# Reading a protein interface: a helical minibinder against a Rieske domain

How does a small helical protein grip a surface made mostly of loops and strands? The target here, a bacterial Rieske domain-containing protein, presents hydrophobic side chains, glycines with accessible backbone, and polar and charged groups side by side. Burying the nonpolar parts releases water, but any polar group buried with them needs a new partner. A binder has to meet both demands while keeping its own fold.

The target sequence is: MKGTKLVKTLPASNFIEVIGTDEVPEGQCLGLMVEGHFLGIHNVDGQFYVVDNTCPHGGGVLHAGGLENDVVVCPIHQWKFDVKTGQCIWPKKCQIATYPVKVFEDQIYVDITSPSIPAKTNQVHVYHVKRPNRVQIAKAQ

The starting binder, with 71 residues and three helices, is: GLTEIEQEFYENLKEQDEEEGATVESVRRQIALSERYKRMFIQLGADDNILPYRRNEIRLDYLYEKLKELQ

All structures and outcomes here are computed, with effects on binding inferred from how the interface scores in a modelled complex. Each mutant is compared with the parent sequence, meaning the best design up to that point. Substitutions are always in the binder.

## 1. Mutant F41W, L44A

With F41W and L44A, the design comes out far behind in the prediction. In the parent sequence these helix 2 residues share a hydrophobic patch: both touch the target's M33 and F38, and F41 also reaches V61. The mutant cannot be placed reliably on the target. A bulkier ring and a shortened neighbour could each upset the fit, and their effects cannot be separated.

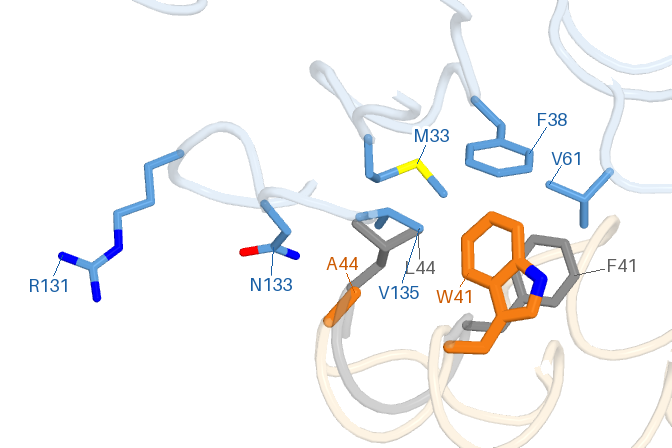
F41W and L44A near target M33, F38 and V61, with old side chains in gray, new ones in orange and target residues in blue. Throughout, dashed lines are the polar contacts of just the one model drawn; a bond that most other predictions lack is treated as absent in the text.

## 2. Mutant E20D

E20D is predicted to be tolerated, with essentially no change. The glutamate in helix 1 only grazes the target's H57 and H77, and the shorter aspartate grazes H77 alone. Binder Q16 adds a hydrogen bond to H57, without evident benefit. Keeping the charge at so peripheral a position seems to disturb little, and the parent sequence stays.

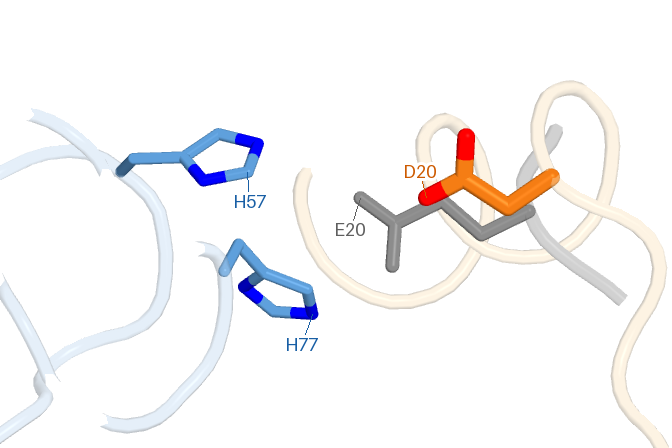
E20D beside target H57 and H77.

## 3. Mutant F41I, L44W

The pair F41I and L44W is predicted to be severely damaging. No dependable binding arrangement emerges to replace the parent's packing on target M33, F38 and V61. Both new residues are hydrophobic, which suggests that shape matters too: isoleucine branches close to the backbone, and tryptophan needs far more room than leucine.

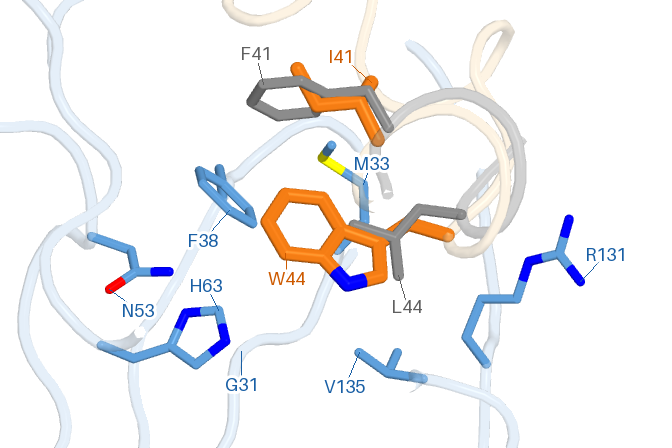
F41I and L44W near target M33 and F38, with the mutant laid onto the parent's pose.

## 4. Mutant I5P, L33A

Predicted binding is much weaker with I5P and L33A, and the model settles on no convincing complex. Binder I5 hardly meets the target's T121, but proline lacks a backbone NH and may distort helix 1. Binder L33, in helix 2, rests on target P75 and I76, which alanine would struggle to reach. Either substitution could be responsible.

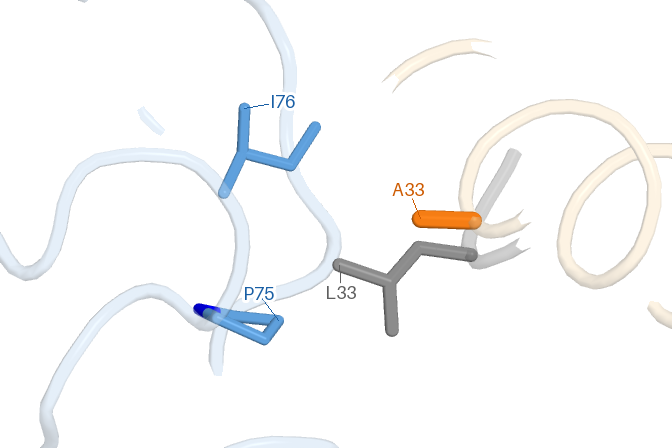
L33A beside target P75 and I76.

## 5. Mutant Y37F, P52A

Y37F with P52A comes out ahead in the prediction. In helix 2, Y37 lies against the target's V61 and I76, while F37 keeps both and adds A64 and P75. Removing the hydroxyl plausibly lets the ring settle into nonpolar surroundings. In helix 3, A52 touches target F38 just as proline does. Elsewhere, binder Q16 gains a hydrogen bond to H57 and binder R36 meets Q141. The credit belongs to the pair, and both are carried forward.

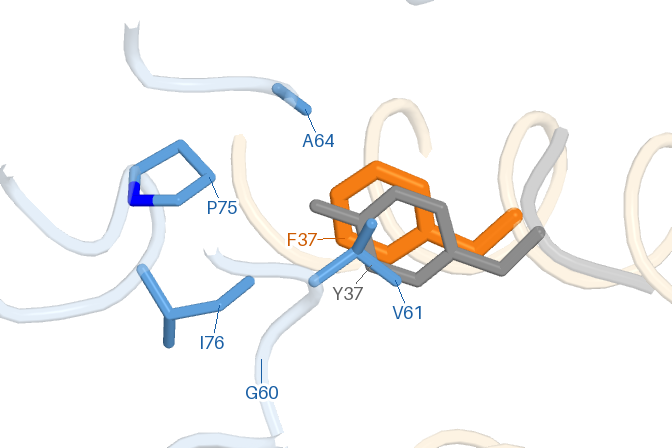
Y37F among target V61, A64, P75 and I76.

## 6. Mutant Q30S, A52V

By the score, Q30S with A52V is greatly inferior. Q30 in helix 2 leans on the target's I76, which the shorter serine only brushes. V52 still touches target F38, but binder L44 loses M33 and binder L51 loses T121. The branched valine may displace its neighbours, although the loss at position 30 could matter as much.

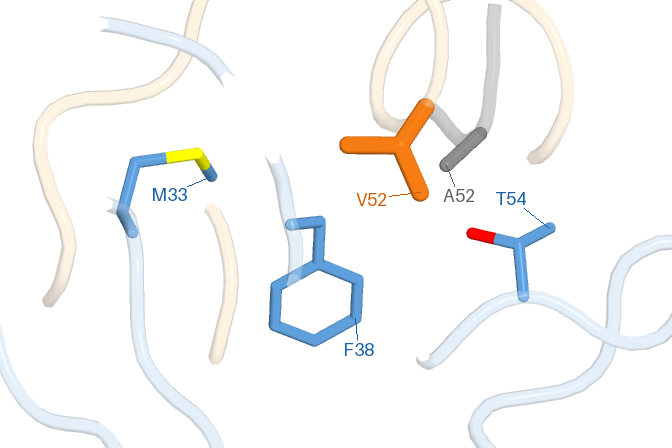
A52V near target M33, F38 and T54.

## 7. Mutant L44A

L44A alone comes out behind in the prediction. In the current parent sequence, the leucine covers target M33, Q136 and A138, whereas alanine keeps only a faint touch on A138. A hydrogen bond from binder Q16 to H57 also disappears. Since this is a single substitution, we can infer that position 44 needs enough side chain to reach the target's strands.

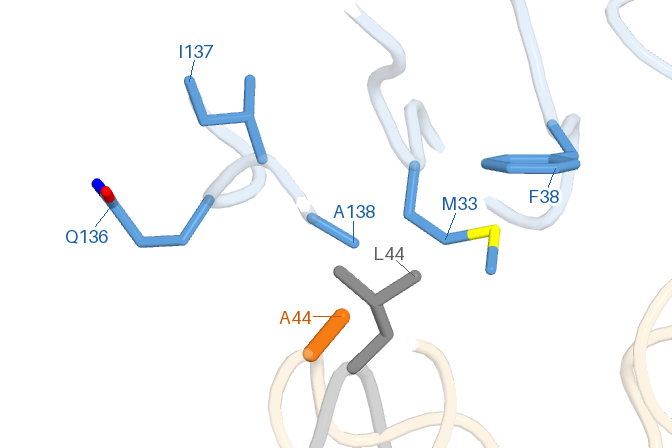
L44A facing target M33, Q136 and A138.

## 8. Mutant E6N, F41M

Combining E6N and F41M makes predicted binding weaker. E6 in helix 1 hydrogen-bonds to the target's N122, while N6 finds no lasting partner. M41 retains target F38 but gives up the phenylalanine's contact with V61. Binder M40 trades F38 and V61 for H63, binder F37 gains G60, and binder R36 leaves Q141. Both the missing polar link and the rearranged hydrophobic patch may contribute.

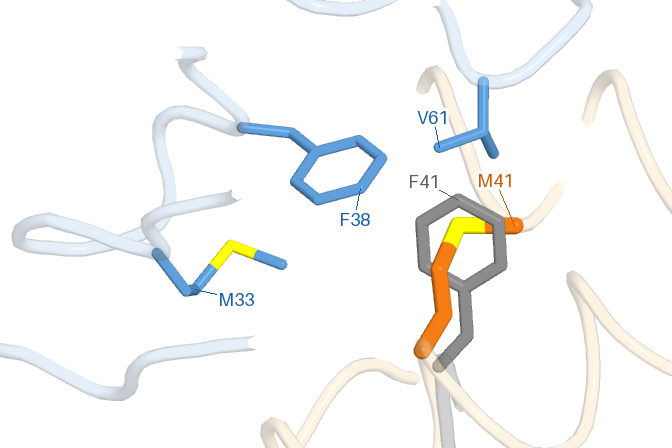
F41M beside target M33, F38 and V61.

## 9. Mutant R55K

R55K is predicted to be advantageous. The arginine in helix 3 sits close to the target's K120, putting two positive charges together. Lysine is also positive, but in the model it avoids that encounter and lightly touches target T54. Relief of repulsion is the likely explanation, since the design improves even as binder R36 loses Q141. K55 joins the parent sequence.

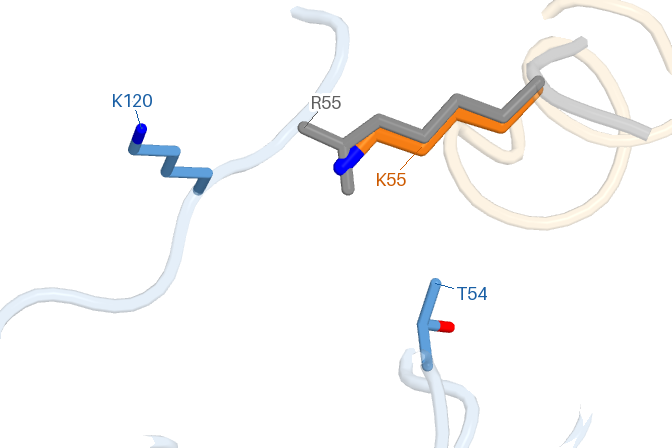
R55K with target T54 and K120.

## 10. Mutant L33F, L51R

L33F and L51R together fall far behind in the prediction, leaving no trustworthy model of the complex. In the parent sequence, L33 fits against target P75 and I76, and L51 in helix 3 lies along K120, T121 and N122. Phenylalanine may be too bulky for the first site, and arginine could bring positive charge back beside K120. Neither idea is tested separately.

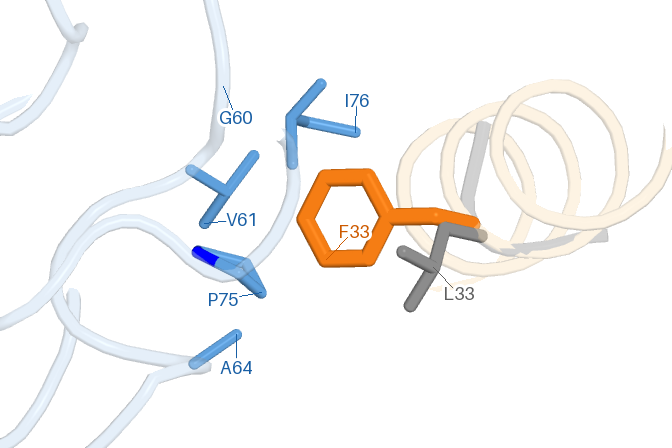
L33F near target P75 and I76, with the mutant laid onto the parent's pose.

## 11. Mutant L44M, N49S

Predicted binding is stronger with L44M and N49S. L44 contacts target M33, Q136, I137 and A138. M44 keeps these and extends to L32 and F38, though the backbone hydrogen bond to Q136 is lost. A long, unbranched side chain seems well suited to following this strand surface.

In the binder's adjoining loop, N49 scarcely reaches target N122, whereas S49 hydrogen-bonds to R131. Binder R29 gains hydrogen bonds to the backbone of P75 and I76, and binder D48 loses its backbone bond to N122. Either substitution may supply the gain, and both are retained.

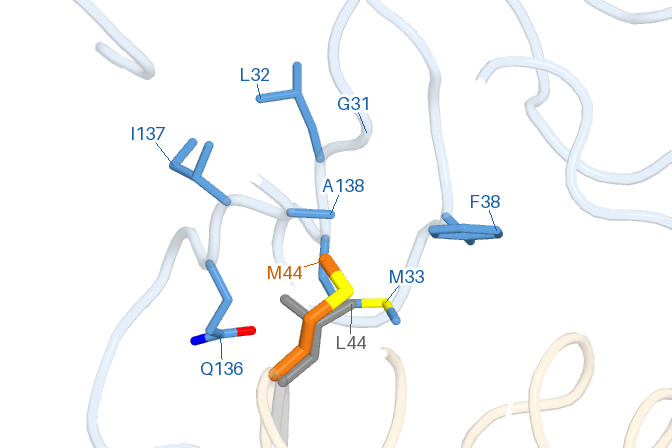
L44M against target L32, M33, F38, Q136, I137 and A138.

## 12. Mutant E6H, S34N

E6H with S34N is predicted to be highly damaging. Histidine fails to maintain the glutamate's hydrogen bond to target N122, and binder T3 loses its bond to the same residue. Position 34 in helix 2 only skims target I76 before and after, but binder R29 lets go of the P75 and I76 backbone. A new contact between binder L2 and V124 apparently cannot offset losses at two separate sites.

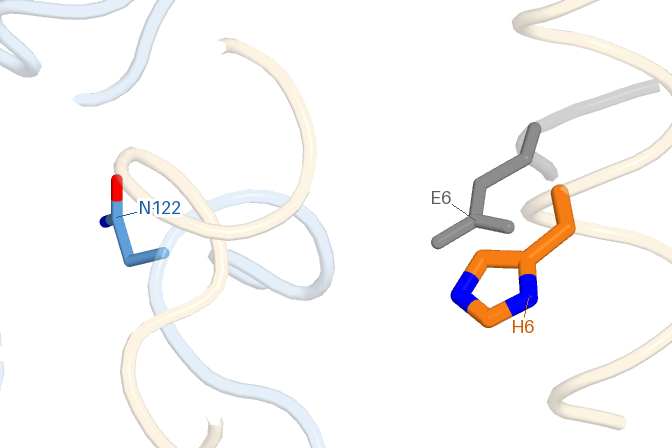
E6H beside target N122.

## 13. Mutant L13R

The single substitution L13R is far inferior by the score. L13 in helix 1 has only glancing contact with target G58. Arginine makes a hydrogen bond to H77, and binder Q16 gains one to H57. However, binder T3 and E6 both lose N122, and binder S49 loses R131. Accommodating the long, charged side chain may disturb how the binder sits, so a new bond has to be weighed against the whole interface.

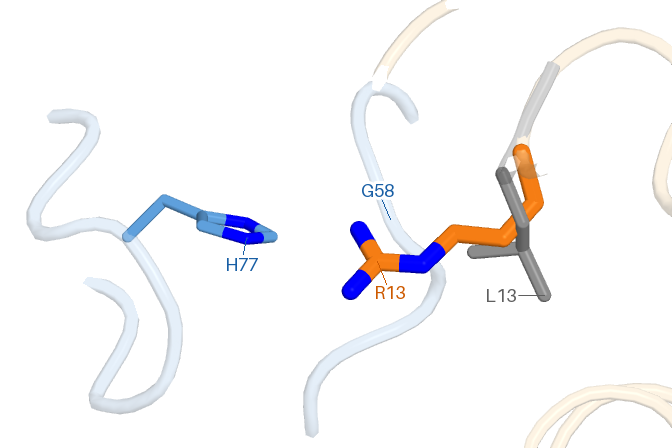
L13R near target G58 and H77.

## 14. Mutant M44A

M44A weakens predicted binding. Of the methionine's broad footprint on target L32, M33, F38, Q136, I137 and A138, alanine retains only A138. The hydrogen bond from binder S49 to R131 goes as well. This agrees with mutant 7: a methyl group appears too small to cover this surface.

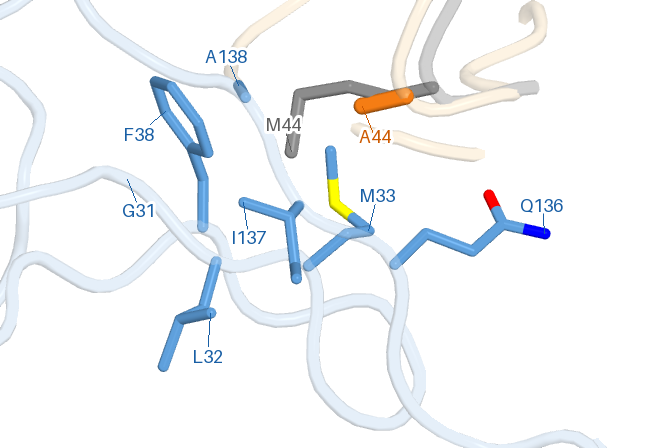
M44A facing target L32, M33, F38, Q136, I137 and A138.

## 15. Mutant Q30N, D47S

The design carrying Q30N and D47S trails far behind in the prediction. Asparagine, one methylene shorter than glutamine, exchanges packing on target I76 for marginal contact with I76 and H77. Serine in the binder's loop cannot replace the salt bridge between D47 and target R131. The binder shifts position, T3 and E6 lose N122, and R29 loses its bond to the I76 backbone. Two chemically modest changes seem to loosen the whole arrangement, in unknown proportions.

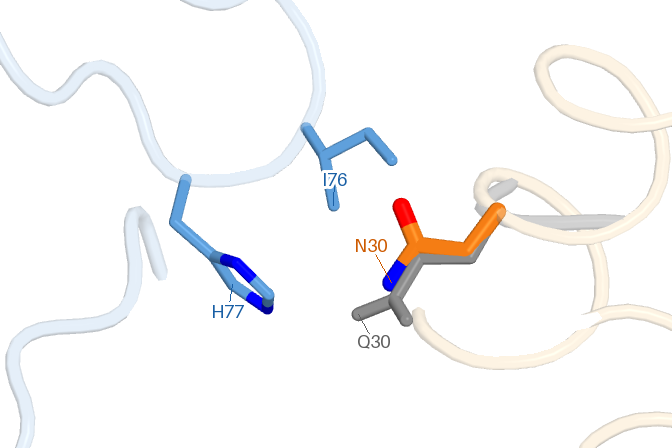
Q30N beside target I76 and H77, with the old binder laid onto the new pose.

## 16. Mutant F37R, F41P

Predicted binding is far weaker for F37R with F41P, and no credible placement is found. The parent's two rings, a turn apart on helix 2, together cover target M33, F38, V61, A64, P75 and I76. Arginine brings charge to this nonpolar surface, while proline removes a ring and probably disrupts the helix.

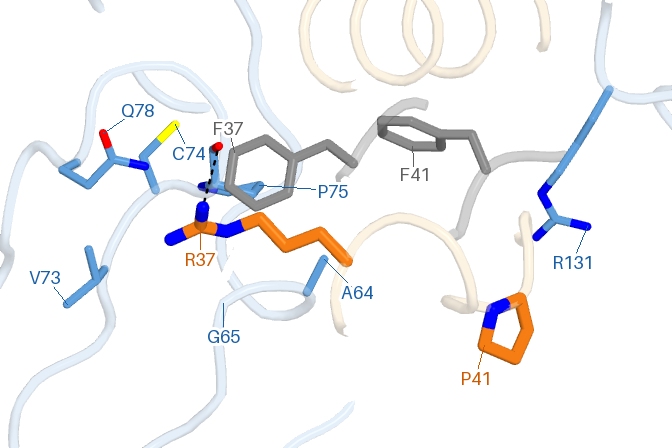
F37R and F41P, with target A64, P75, Q78 and R131 among the residues drawn.

## 17. Mutant E6D, R54N

E6D with R54N is inferior by the score. Aspartate keeps the negative charge but loses the hydrogen bond to target N122, suggesting that reach matters here. R54 in helix 3 is only at the fringe of N122, and N54 makes no persistent contact. Binder T3 loses N122 and binder S49 loses R131. Binder Q16 exchanges its bond to the H57 backbone for one to the side chain and gains contact with H77. The parent sequence stands.

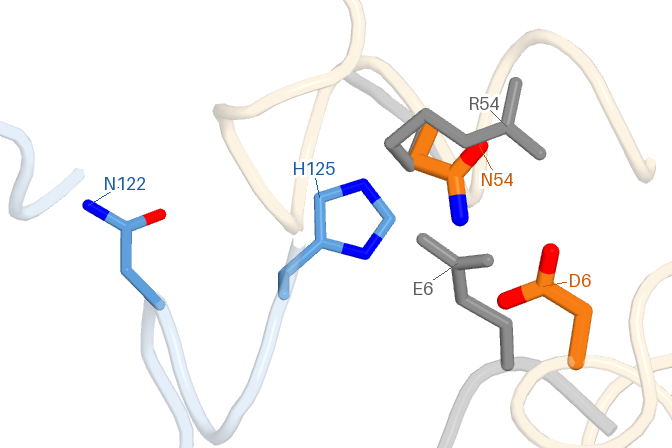
E6D and R54N near target N122 and H125.

## What the predictions favor

The best design is mutant 11, which carries Y37F, L44M, N49S, P52A and R55K. It comes out far ahead of the start in the prediction, and its interface is modelled with confidence.

Its sequence is: GLTEIEQEFYENLKEQDEEEGATVESVRRQIALSERFKRMFIQMGADDSILAYRKNEIRLDYLYEKLKELQ

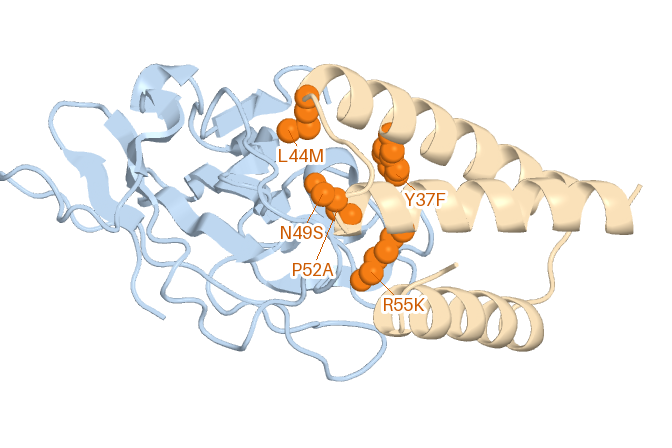
The final complex, with the target in pale blue, the binder in pale orange and the side chains that differ from the start as orange spheres.

The predictions favor a continuous nonpolar face on helix 2. Binder L33 and F37 cover the target's P75 and I76, with Q30 also resting on I76, while M40 and F41 cover F38 and V61. Position 44 wants a long hydrophobic side chain that reaches target M33 and Q136 to A138, as two single alanine substitutions indicate. Nearby, binder I50, L51 and a small A52 extend the packing, and F9 in helix 1 lies over target G58 and G59.

Around this core, the models favor polar groups with the right reach. Binder T3 and E6 meet N122, D47 and S49 meet R131, and Q16, R29 and R59 bond to target backbone. At position 55, lysine is preferred to arginine, probably because it stays clear of K120.

The predictions argue against alanine at 44 and arginine at 13. More tentatively, since the evidence comes from paired substitutions, they discourage replacing E6, L33, F41 or L51, shortening Q30, removing the charge at 47, enlarging 52 to valine, placing charge at 37, or introducing proline at 5 or 41.